Fitting a nanobody to a carboxymuconolactone decarboxylase family protein

A glutamine stands out on one helix of this target, a polar side chain in a neighbourhood of valine, isoleucine, leucine and alanine, with a proline-rich loop nearby. The target is a carboxymuconolactone decarboxylase family protein from Actinomycetes, and the binder is a 113-residue nanobody.

The target sequence is: MPPCAHSAAPDAGPGTPDRPITSTTISLVQLRAGQIVGSTYLAILHAGNLRTAGESEERIAAVATWRDAPYFTDAERAALALVEAVLRPGGAG

The starting design is: DVQLVESGGGLVQPGGSLRLSCAASESILNIILIAWYRQGPGEQRELVAVILFGGITKYADSVKGRFTISRDNAKNMVYLLMSNLRPEDTAVYYCNRNLSEPWGQGTQVTVSS

Computed backbone of the complex, before any changes:
């Protein structure tokens, strides 16, 4: 089955599922982490990994503004939110 | 479903050092982050240190310069090296994955004054 670009992920209900995180989600999170900490090296590395895995340039570019972008599943959004909460100043408090 | 088990707590004098260990039941390569929290008597749990996959770390201001988090992916271990300990570091310490709900029993650290 080809992936449907506009399908919402199935409703996981309240609370984030504890299912294993995909390698794509890990790379999205690490790209965002590199951006937040200001590491050009990490941002280039993880954008490159996403590109090699076949991700669109739109998805890669949208990671920096993921809250406003329509390219991410609920699980991906939860992972990105986790990184934001941890790495932003005061986010751990 | 990865289980994390804390160990390495104990009684230590102010100014002393202690290394806590967090052992995972399975590979930690698929875990976005592992964090150490602590909970003092009558207090809420507070985040102490975080390590992301790939090695980026963050620390609470109260422990910066004194605590170091590290991970050993081959051994499925995360460590918290605590130096220059103070009585206010007395707490039960927990490690947790992805800031999610299964909490372990924790390991008690007591810094005697």
């Amino acid at each position: 089955m080809p992936p449907c670009a506009h399908s919402a992920a199935p409703d996981a209900g309240p609370g984030t599922p504890d299912r294993p995180i995909t390698s794509t989600t890990i790379s999205l999170v690490q790209l965002r982490a590199g951006q937040i900490v200001g590491s050009t090296y990490l941002a280039i590395l993880h954008a490159g990994n996403l590109r090699t895995a076949g991700e669109s340039e739109e998805r890669i570019a949208a990671v920096a503004t993921w809250r406003d972008a329509p390219y991410f599943t609920d699980a991906e959004r939860a992972a990105l939110a986790l990184v934001e909460a941890v790495l932003r100043p005061g986010g751990a408090g | 479903d990865v289980q994390l088990v804390e160990s390495g707590g104990g009684l230590v004098q102010p100014g002393g050092s202690l290394r806590l260990s967090c052992a995972a039941s399975e590979s930690i390569l698929n875990i976005i982050l592992i964090a150490w929290y602590r909970q003092g008597p009558g207090e809420q749990r507070e985040l102490v240190a975080v390590i992301l996959f790939g090695g980026i770390t963050k620390y609470a201001d109260s422990v910066k310069g004194r605590f170091t988090i590290s991970r050993d992916n081959a051994k499925n271990m995360v460590y918290l090296l605590m130096s220059n300990l103070r009585p206010e570091d007395t707490a039960v310490y927990y490690c947790n994955r992805n800031l999610s709900e299964p909490w372990g029993q924790g390991t008690q650290v007591t810094v005697s004054s």

That glutamine is the target's Gln30. Numbering runs sequentially along each chain rather than following an antibody scheme, and every change is made in the binder, whose binding loops are CDR1, CDR2 and CDR3. All the structures and binding outcomes here come from computation, and none has been measured.

The starting design has no reliable placement on the target, so neither Leu29 in CDR1 nor Phe53 in CDR2 has contacts to describe. How is predicted binding affected by Leu29Ala/Phe53Ile? Positively, and this becomes the best design so far. Ile53 rests against the target's Ile26 and Gln30, while Ala29 makes no lasting contact. A compact aliphatic side chain may suit that helix better than a ring, but the changes arrive together, so neither can take the credit.

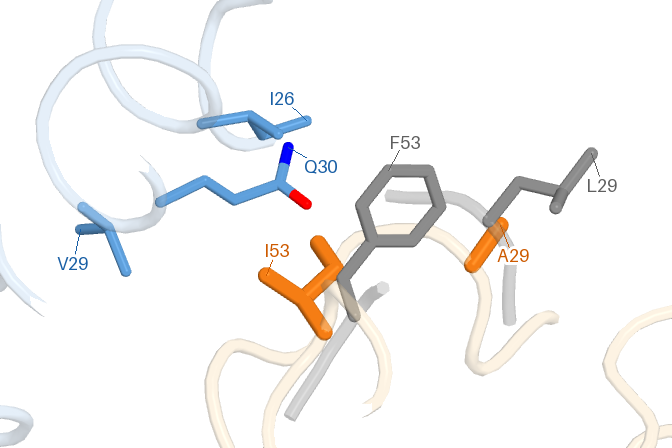
Leu29Ala/Phe53Ile near target Ile26, Val29 and Gln30, with old side chains in gray, new ones in orange and target residues in blue. Here and below, any dashes link polar atoms that lie close in one sampled model; the text goes by what most predictions agree on, which may be fewer bonds.

Next door in CDR2, Leu52 leans on the target's Leu87. Would one expect Leu52Lys to bind less well than the best design so far? Yes, it is predicted to bind much less well, and leucine stays. The variant has no dependable pose, probably because a charged amine is costly to bury against a hydrophobic surface.

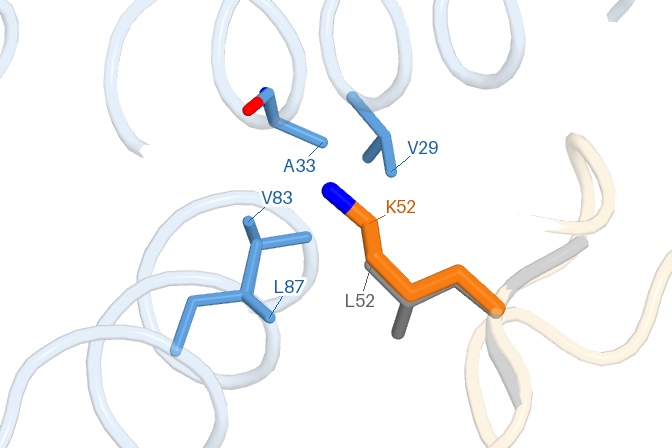
Leu52Lys laid onto the earlier design's pose, with target Val29, Ala33, Val83 and Leu87.

Gly54 in CDR2 just brushes the target's Gln30. Is Gly54Ser expected to increase affinity? No, a large decrease is expected, so glycine is kept. The binder no longer settles into a clear position. Even a small side chain may be too much here, or the loop may need a backbone shape that only glycine adopts easily.

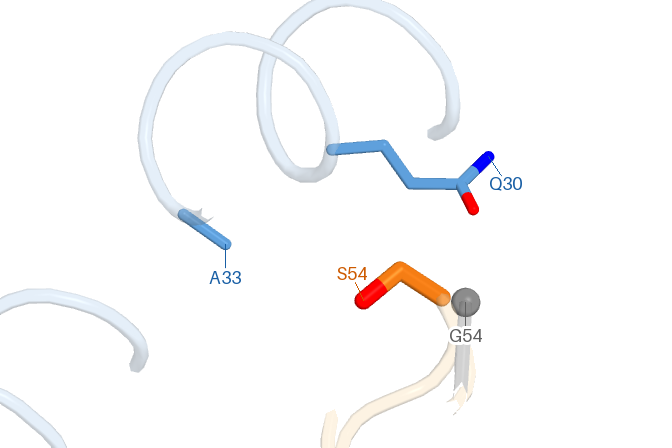
Gly54Ser overlaid on the earlier design's pose, beside target Gln30 and Ala33.

Asn30 in CDR1 grazes the target's Ile21 and Ile26, while Asn98 in CDR3 sits against its Leu82. Is there any predicted binding penalty from Asn30His/Asn98Met? Yes, a heavy one, and both changes are dropped. No convincing complex forms in the model. Both replacements are larger than asparagine, so crowding is plausible, but either could be responsible.

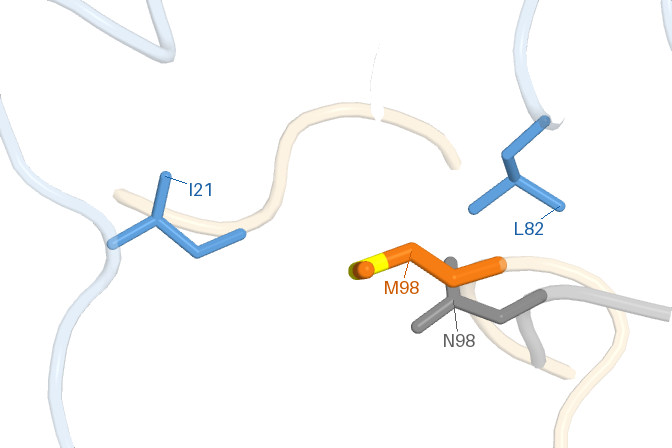
The Asn98Met change, with target Ile21 and Leu82.

Ile56 in CDR2 contacts the target's Ala33, Val37 and Leu42, and the binder's Asn98 still meets target Leu82. Would Ile56Leu/Asn98Asp hurt the binder's modelled grip? Yes, it is predicted to weaken binding, and the pair is set aside. Leu56 retains only Val37, Asp98 stays against Leu82, and the binder's Ile32 picks up target Val29. Leucine's different branching may fit less well, though the new negative charge beside a hydrophobic residue could also be to blame.

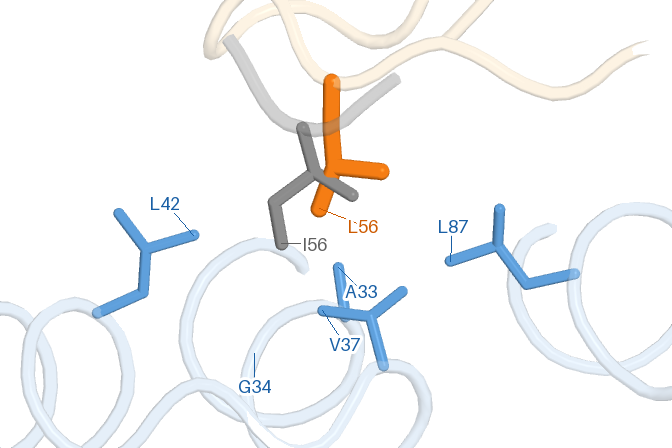
The Ile56Leu change, with target Ala33, Gly34, Val37, Leu42 and Leu87.

Leu99 in CDR3 lies against the target's Leu82 and Val86. What does Leu99Arg do to predicted binding? It improves it, giving a new best design so far. Arg99 itself only skims target Ala85 and Val86, but the whole binder shifts. Its Asn30 gains a hydrogen bond to the backbone of target Ile21, and its Leu33 and Val50 reach target Val83 and Leu87, respectively. In exchange, its Ile56 leaves target Val37 and its Lys58 loses a hydrogen bond to the backbone of target Val86. The benefit seems to come from this reseating more than from arginine's own contacts.

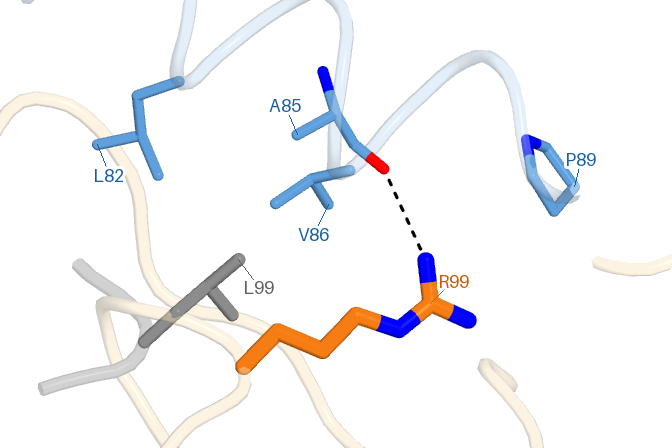
Leu99Arg beside target Leu82, Ala85, Val86 and Pro89.

Ile31 in CDR1 makes only glancing contact with the target's Gly15. Is the Ile31Met variant expected to bind less well? No, comparable binding is predicted, and the change is not carried forward. Met31 lightly touches target Ile21 instead. Neither side chain is much engaged, which may explain the indifference.

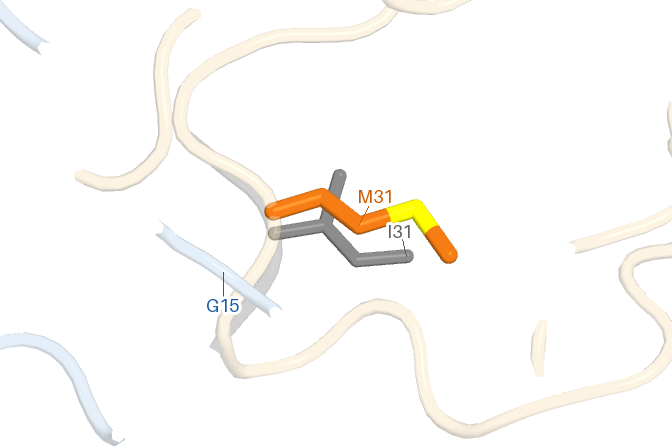
Ile31Met near target Gly15.

Leu33 in CDR1 nestles among the target's Leu82, Val83 and Val86. Is Leu33Ile expected to raise affinity? No, a decrease is expected, and leucine remains. Ile33 keeps Leu82 and Val86 but misses Val83. The binder's Ile32 also loses target Leu82, and its Leu52 loses target Val83. Isoleucine has the same atoms as leucine but branches closer to the backbone, which appears to unsettle the neighbouring packing as well as its own.

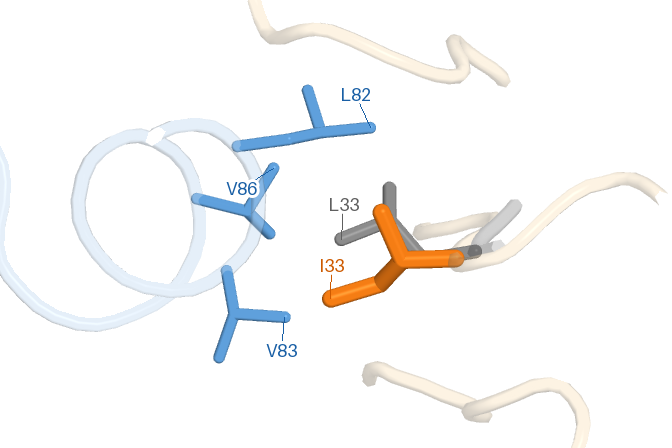
Leu33Ile with target Leu82, Val83 and Val86.

In the current pose, Asn98 in CDR3 scarcely reaches the target's Leu82. Does Asn98Gly carry a predicted binding penalty? None; it brings a bonus, and this variant becomes the best design so far. Gly98 brushes target Leu82 and Val86, while the binder's Leu52 loses its contact with target Gln30. These contacts do not explain the gain. Removing a polar amide from a greasy neighbourhood might help, as might a more pliable loop.

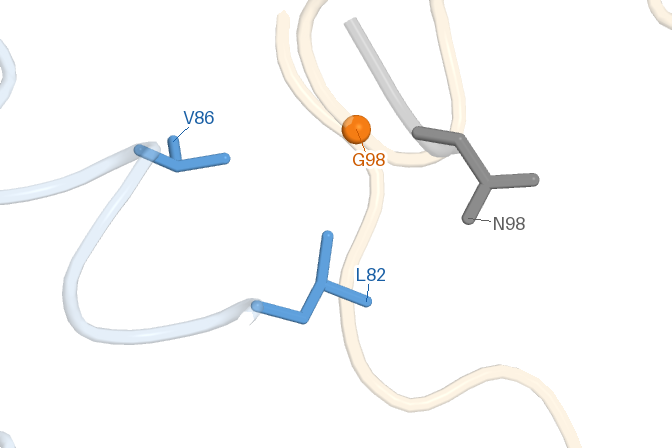
Asn98Gly next to target Leu82 and Val86.

The binder's Asn30 now tucks against Gly15, Pro20 and Ile21 in the target's loop and hydrogen bonds to the backbone of Thr16 and Ile21. Would Asn30Gly loosen the modelled grip? Yes, predicted binding weakens, so asparagine stays. Gly30 only grazes target Pro14 and Ile21. New packing between the binder's Lys58 and target Leu87 apparently cannot make up for the lost hold on the loop.

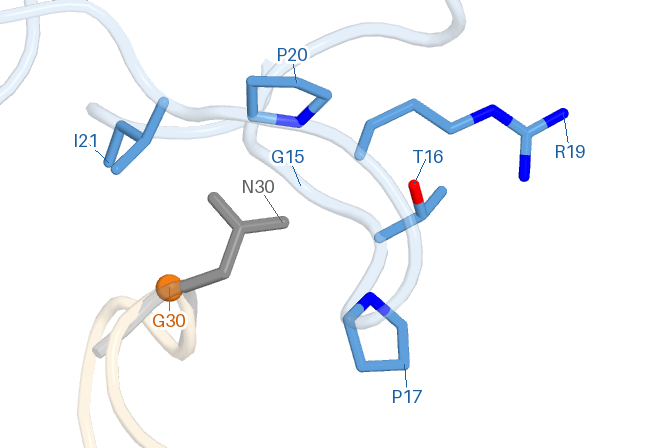
Asn30Gly with target Gly15, Thr16, Pro17, Arg19, Pro20 and Ile21.

Ile53 in CDR2 presses on the target's Ile21 and Ile26. How does predicted binding respond to Ile53Trp? Very negatively, and isoleucine is retained. The variant cannot be placed with confidence. The same was true of the starting design, which had phenylalanine here, suggesting that this spot lacks room for an aromatic ring.

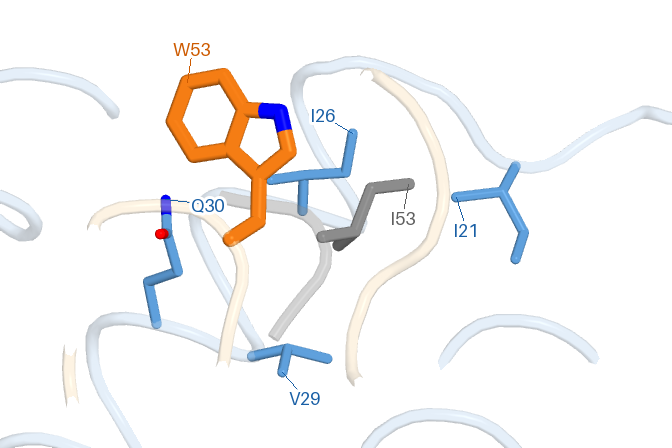
Ile53Trp among target Ile21, Ile26, Val29 and Gln30.

Also in CDR2, Val50 meets the target's Val86 and Leu87, and Leu52 meets its Val83. Would one expect Val50His/Leu52Ser to bind less well? Yes, predicted binding is far weaker, and neither change is kept. No trustworthy pose emerges. Polar side chains probably cover this hydrophobic helix poorly, in keeping with the Leu52Lys result, although the two changes cannot be judged separately.

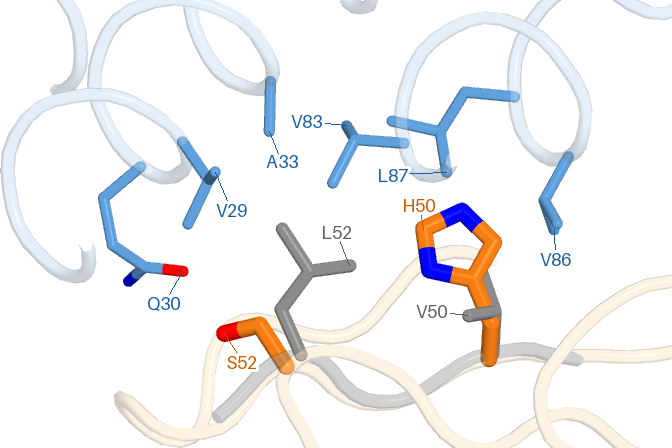
Val50His/Leu52Ser laid onto the earlier design's pose, with target residues including Val83, Val86 and Leu87.

By now, the backbone of the binder's Gly54 forms a hydrogen bond with the target's Gln30. Is higher affinity expected from Gly54Tyr? No, a steep drop is expected, and glycine stays. The model finds no clear way to seat the binder. Since little serine also fared badly, the trouble may be having any side chain here, whatever its bulk.

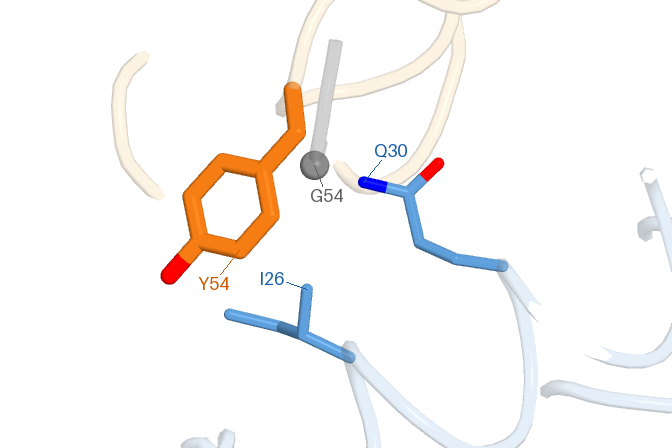
Gly54Tyr beside target Ile26 and Gln30.

Back in CDR1, Asn30 still packs into the target's loop and bonds to its backbone at Thr16 and Ile21. Any predicted penalty from Asn30Ser? Yes, there is a penalty, and the change is discarded. Ser30 makes only faint contact with target Ile21, while the binder's Lys58 again gains packing against target Leu87. Serine can form hydrogen bonds, but it is probably too short to replace those of asparagine's amide.

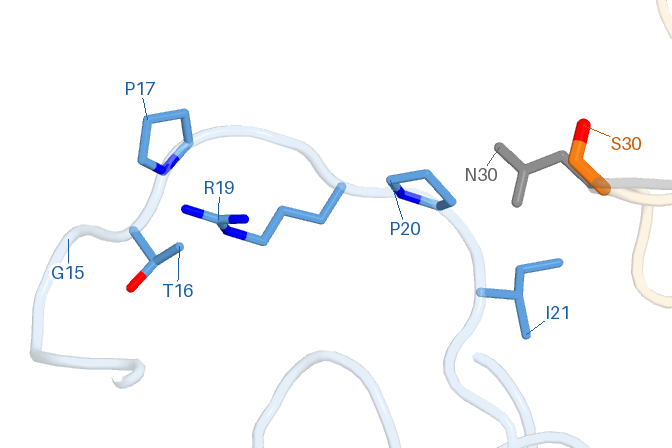
Asn30Ser with target Gly15, Thr16, Pro17, Arg19, Pro20 and Ile21.

Glu26 in CDR1 rests on the target's Pro17, and Val50 in CDR2 on its Val86 and Leu87. Would Glu26Gln/Val50Met hurt the computed grip? Yes, binding is predicted to weaken, so the best design so far stands. Gln26 has no consistent contact, while Met50 keeps valine's partners. The binder's Leu47 gains target Val86, its Leu52 trades target Val83 for Gln30, and its Lys58 packs against target Leu87 but loses a hydrogen bond to that residue's backbone. The cost could lie in letting go of Pro17, in rearranging around the longer methionine, or in both.

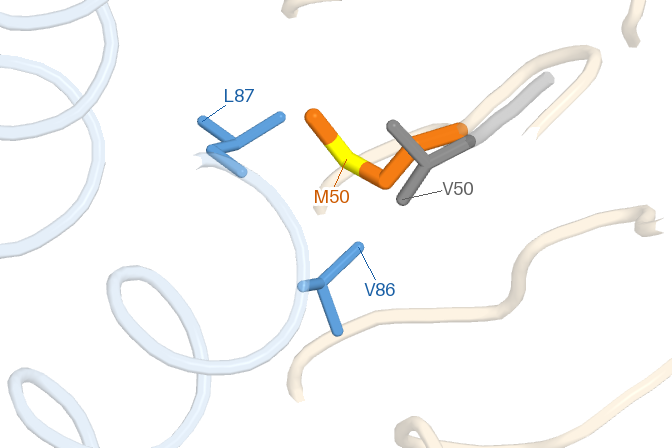
The Val50Met change, with target Val86 and Leu87.

The binder's Gly54 continues to offer its backbone to the target's Gln30. How is predicted binding affected by Gly54Asp? Negatively, by a wide margin, and glycine is kept. Once more there is no reliable pose. Small polar, aromatic and acidic replacements all behave alike, which points to tight space or backbone geometry more than to charge.

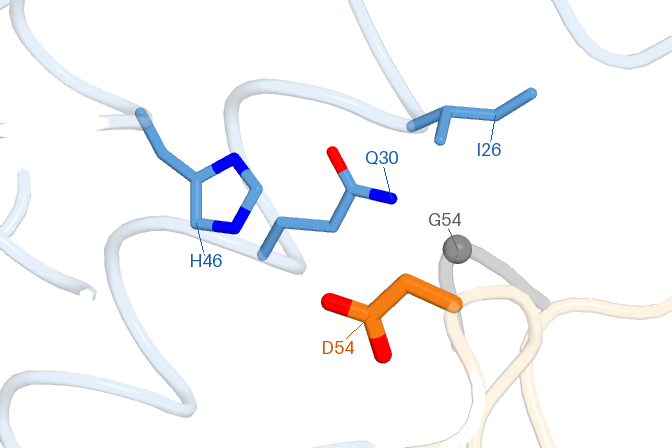
Gly54Asp near target Ile26, Gln30 and His46.

The adjacent CDR2 residue, Gly55, touches the target's Gln30 only lightly. Should we expect Gly55Thr to bind less well? Yes, it is predicted to bind more weakly, and it is not adopted. Thr55 makes the same light contact, but the backbone hydrogen bond from binder Gly54 to Gln30 disappears. A branched residue may bend the turn enough to pull its neighbour out of line.

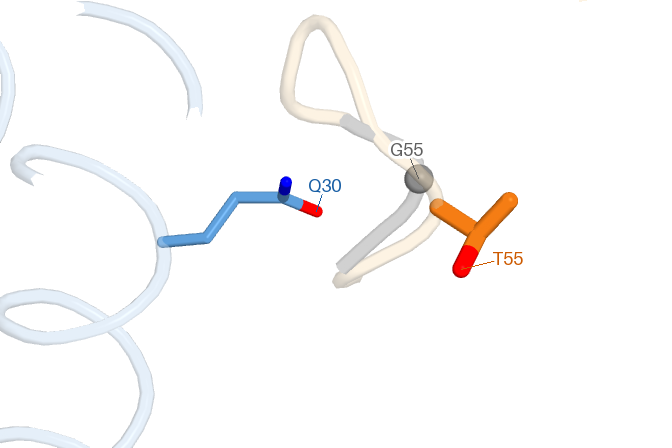
Gly55Thr next to target Gln30.

Ile32 in CDR1 fits among the target's Pro14, Ile21, Ala79 and Leu82, while Ile56 in CDR2 lies on its Gln30, Ala33 and Leu42. Is Ile32Trp/Ile56Tyr expected to increase affinity? No, a large decrease is expected, and both isoleucines remain. The binder loses any well-defined position. The rings may overfill spaces that suit isoleucine, though this variant cannot show which one matters.

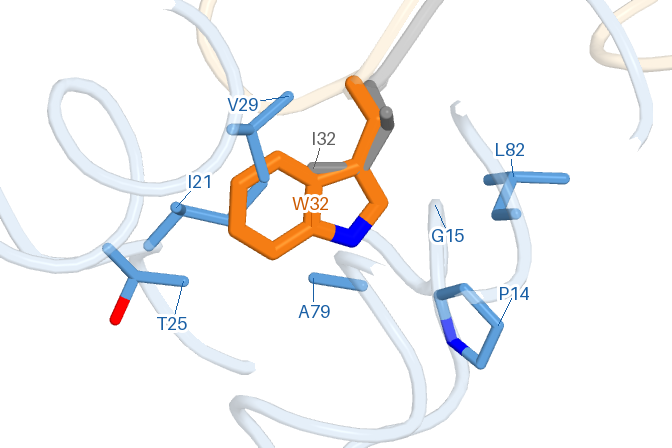
The Ile32Trp change, with target residues including Pro14, Ile21, Ala79 and Leu82.

The best design overall carries Leu29Ala/Phe53Ile/Asn98Gly/Leu99Arg. It is predicted to bind far better than the start, with a confidently modelled interface.

Its sequence is: DVQLVESGGGLVQPGGSLRLSCAASESIANIILIAWYRQGPGEQRELVAVILIGGITKYADSVKGRFTISRDNAKNMVYLLMSNLRPEDTAVYYCNRGRSEPWGQGTQVTVSS

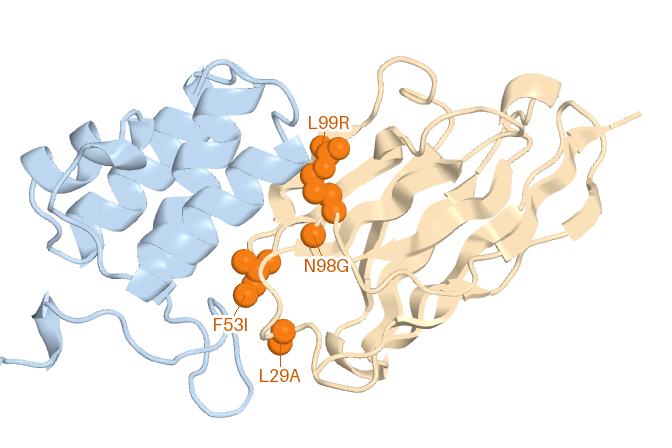
The whole final complex, with the target in pale blue, the binder in pale orange and the side chains that differ from the start as orange spheres.

Against this target, the predictions favor a binder with medium-sized aliphatic side chains at the centre of its interface. The binder's Leu33, Val50 and Leu52 cover the target helix from Leu82 to Leu87, its Ile32 and Ile53 bridge the target's loop and helices, and its Ile56 lies over target Gln30, Ala33 and Leu42. Shape matters as well as greasiness, since even isoleucine is a poorer choice than leucine at binder position 33.

Around that centre, the predictions favor well-placed hydrogen bonds. Asparagine at binder position 30 reaches the backbone of the target's loop, and glycines at 54 and 55 appear to let the CDR2 backbone meet target Gln30. In the final model, the binder's Lys58 and Arg99 bond to the target backbone at Leu87 and Ala85, respectively, with Arg99 also resting on target Pro89. Glycine is preferred over asparagine at binder position 98, while position 31 accepts isoleucine or methionine.

The predictions argue against a side chain at binder position 54, a shorter residue at 30, an aromatic ring at 53 and lysine at 52. With less certainty, because the changes came in pairs, they also discourage polar residues at 50 and 52 and bulky rings at 32 and 56.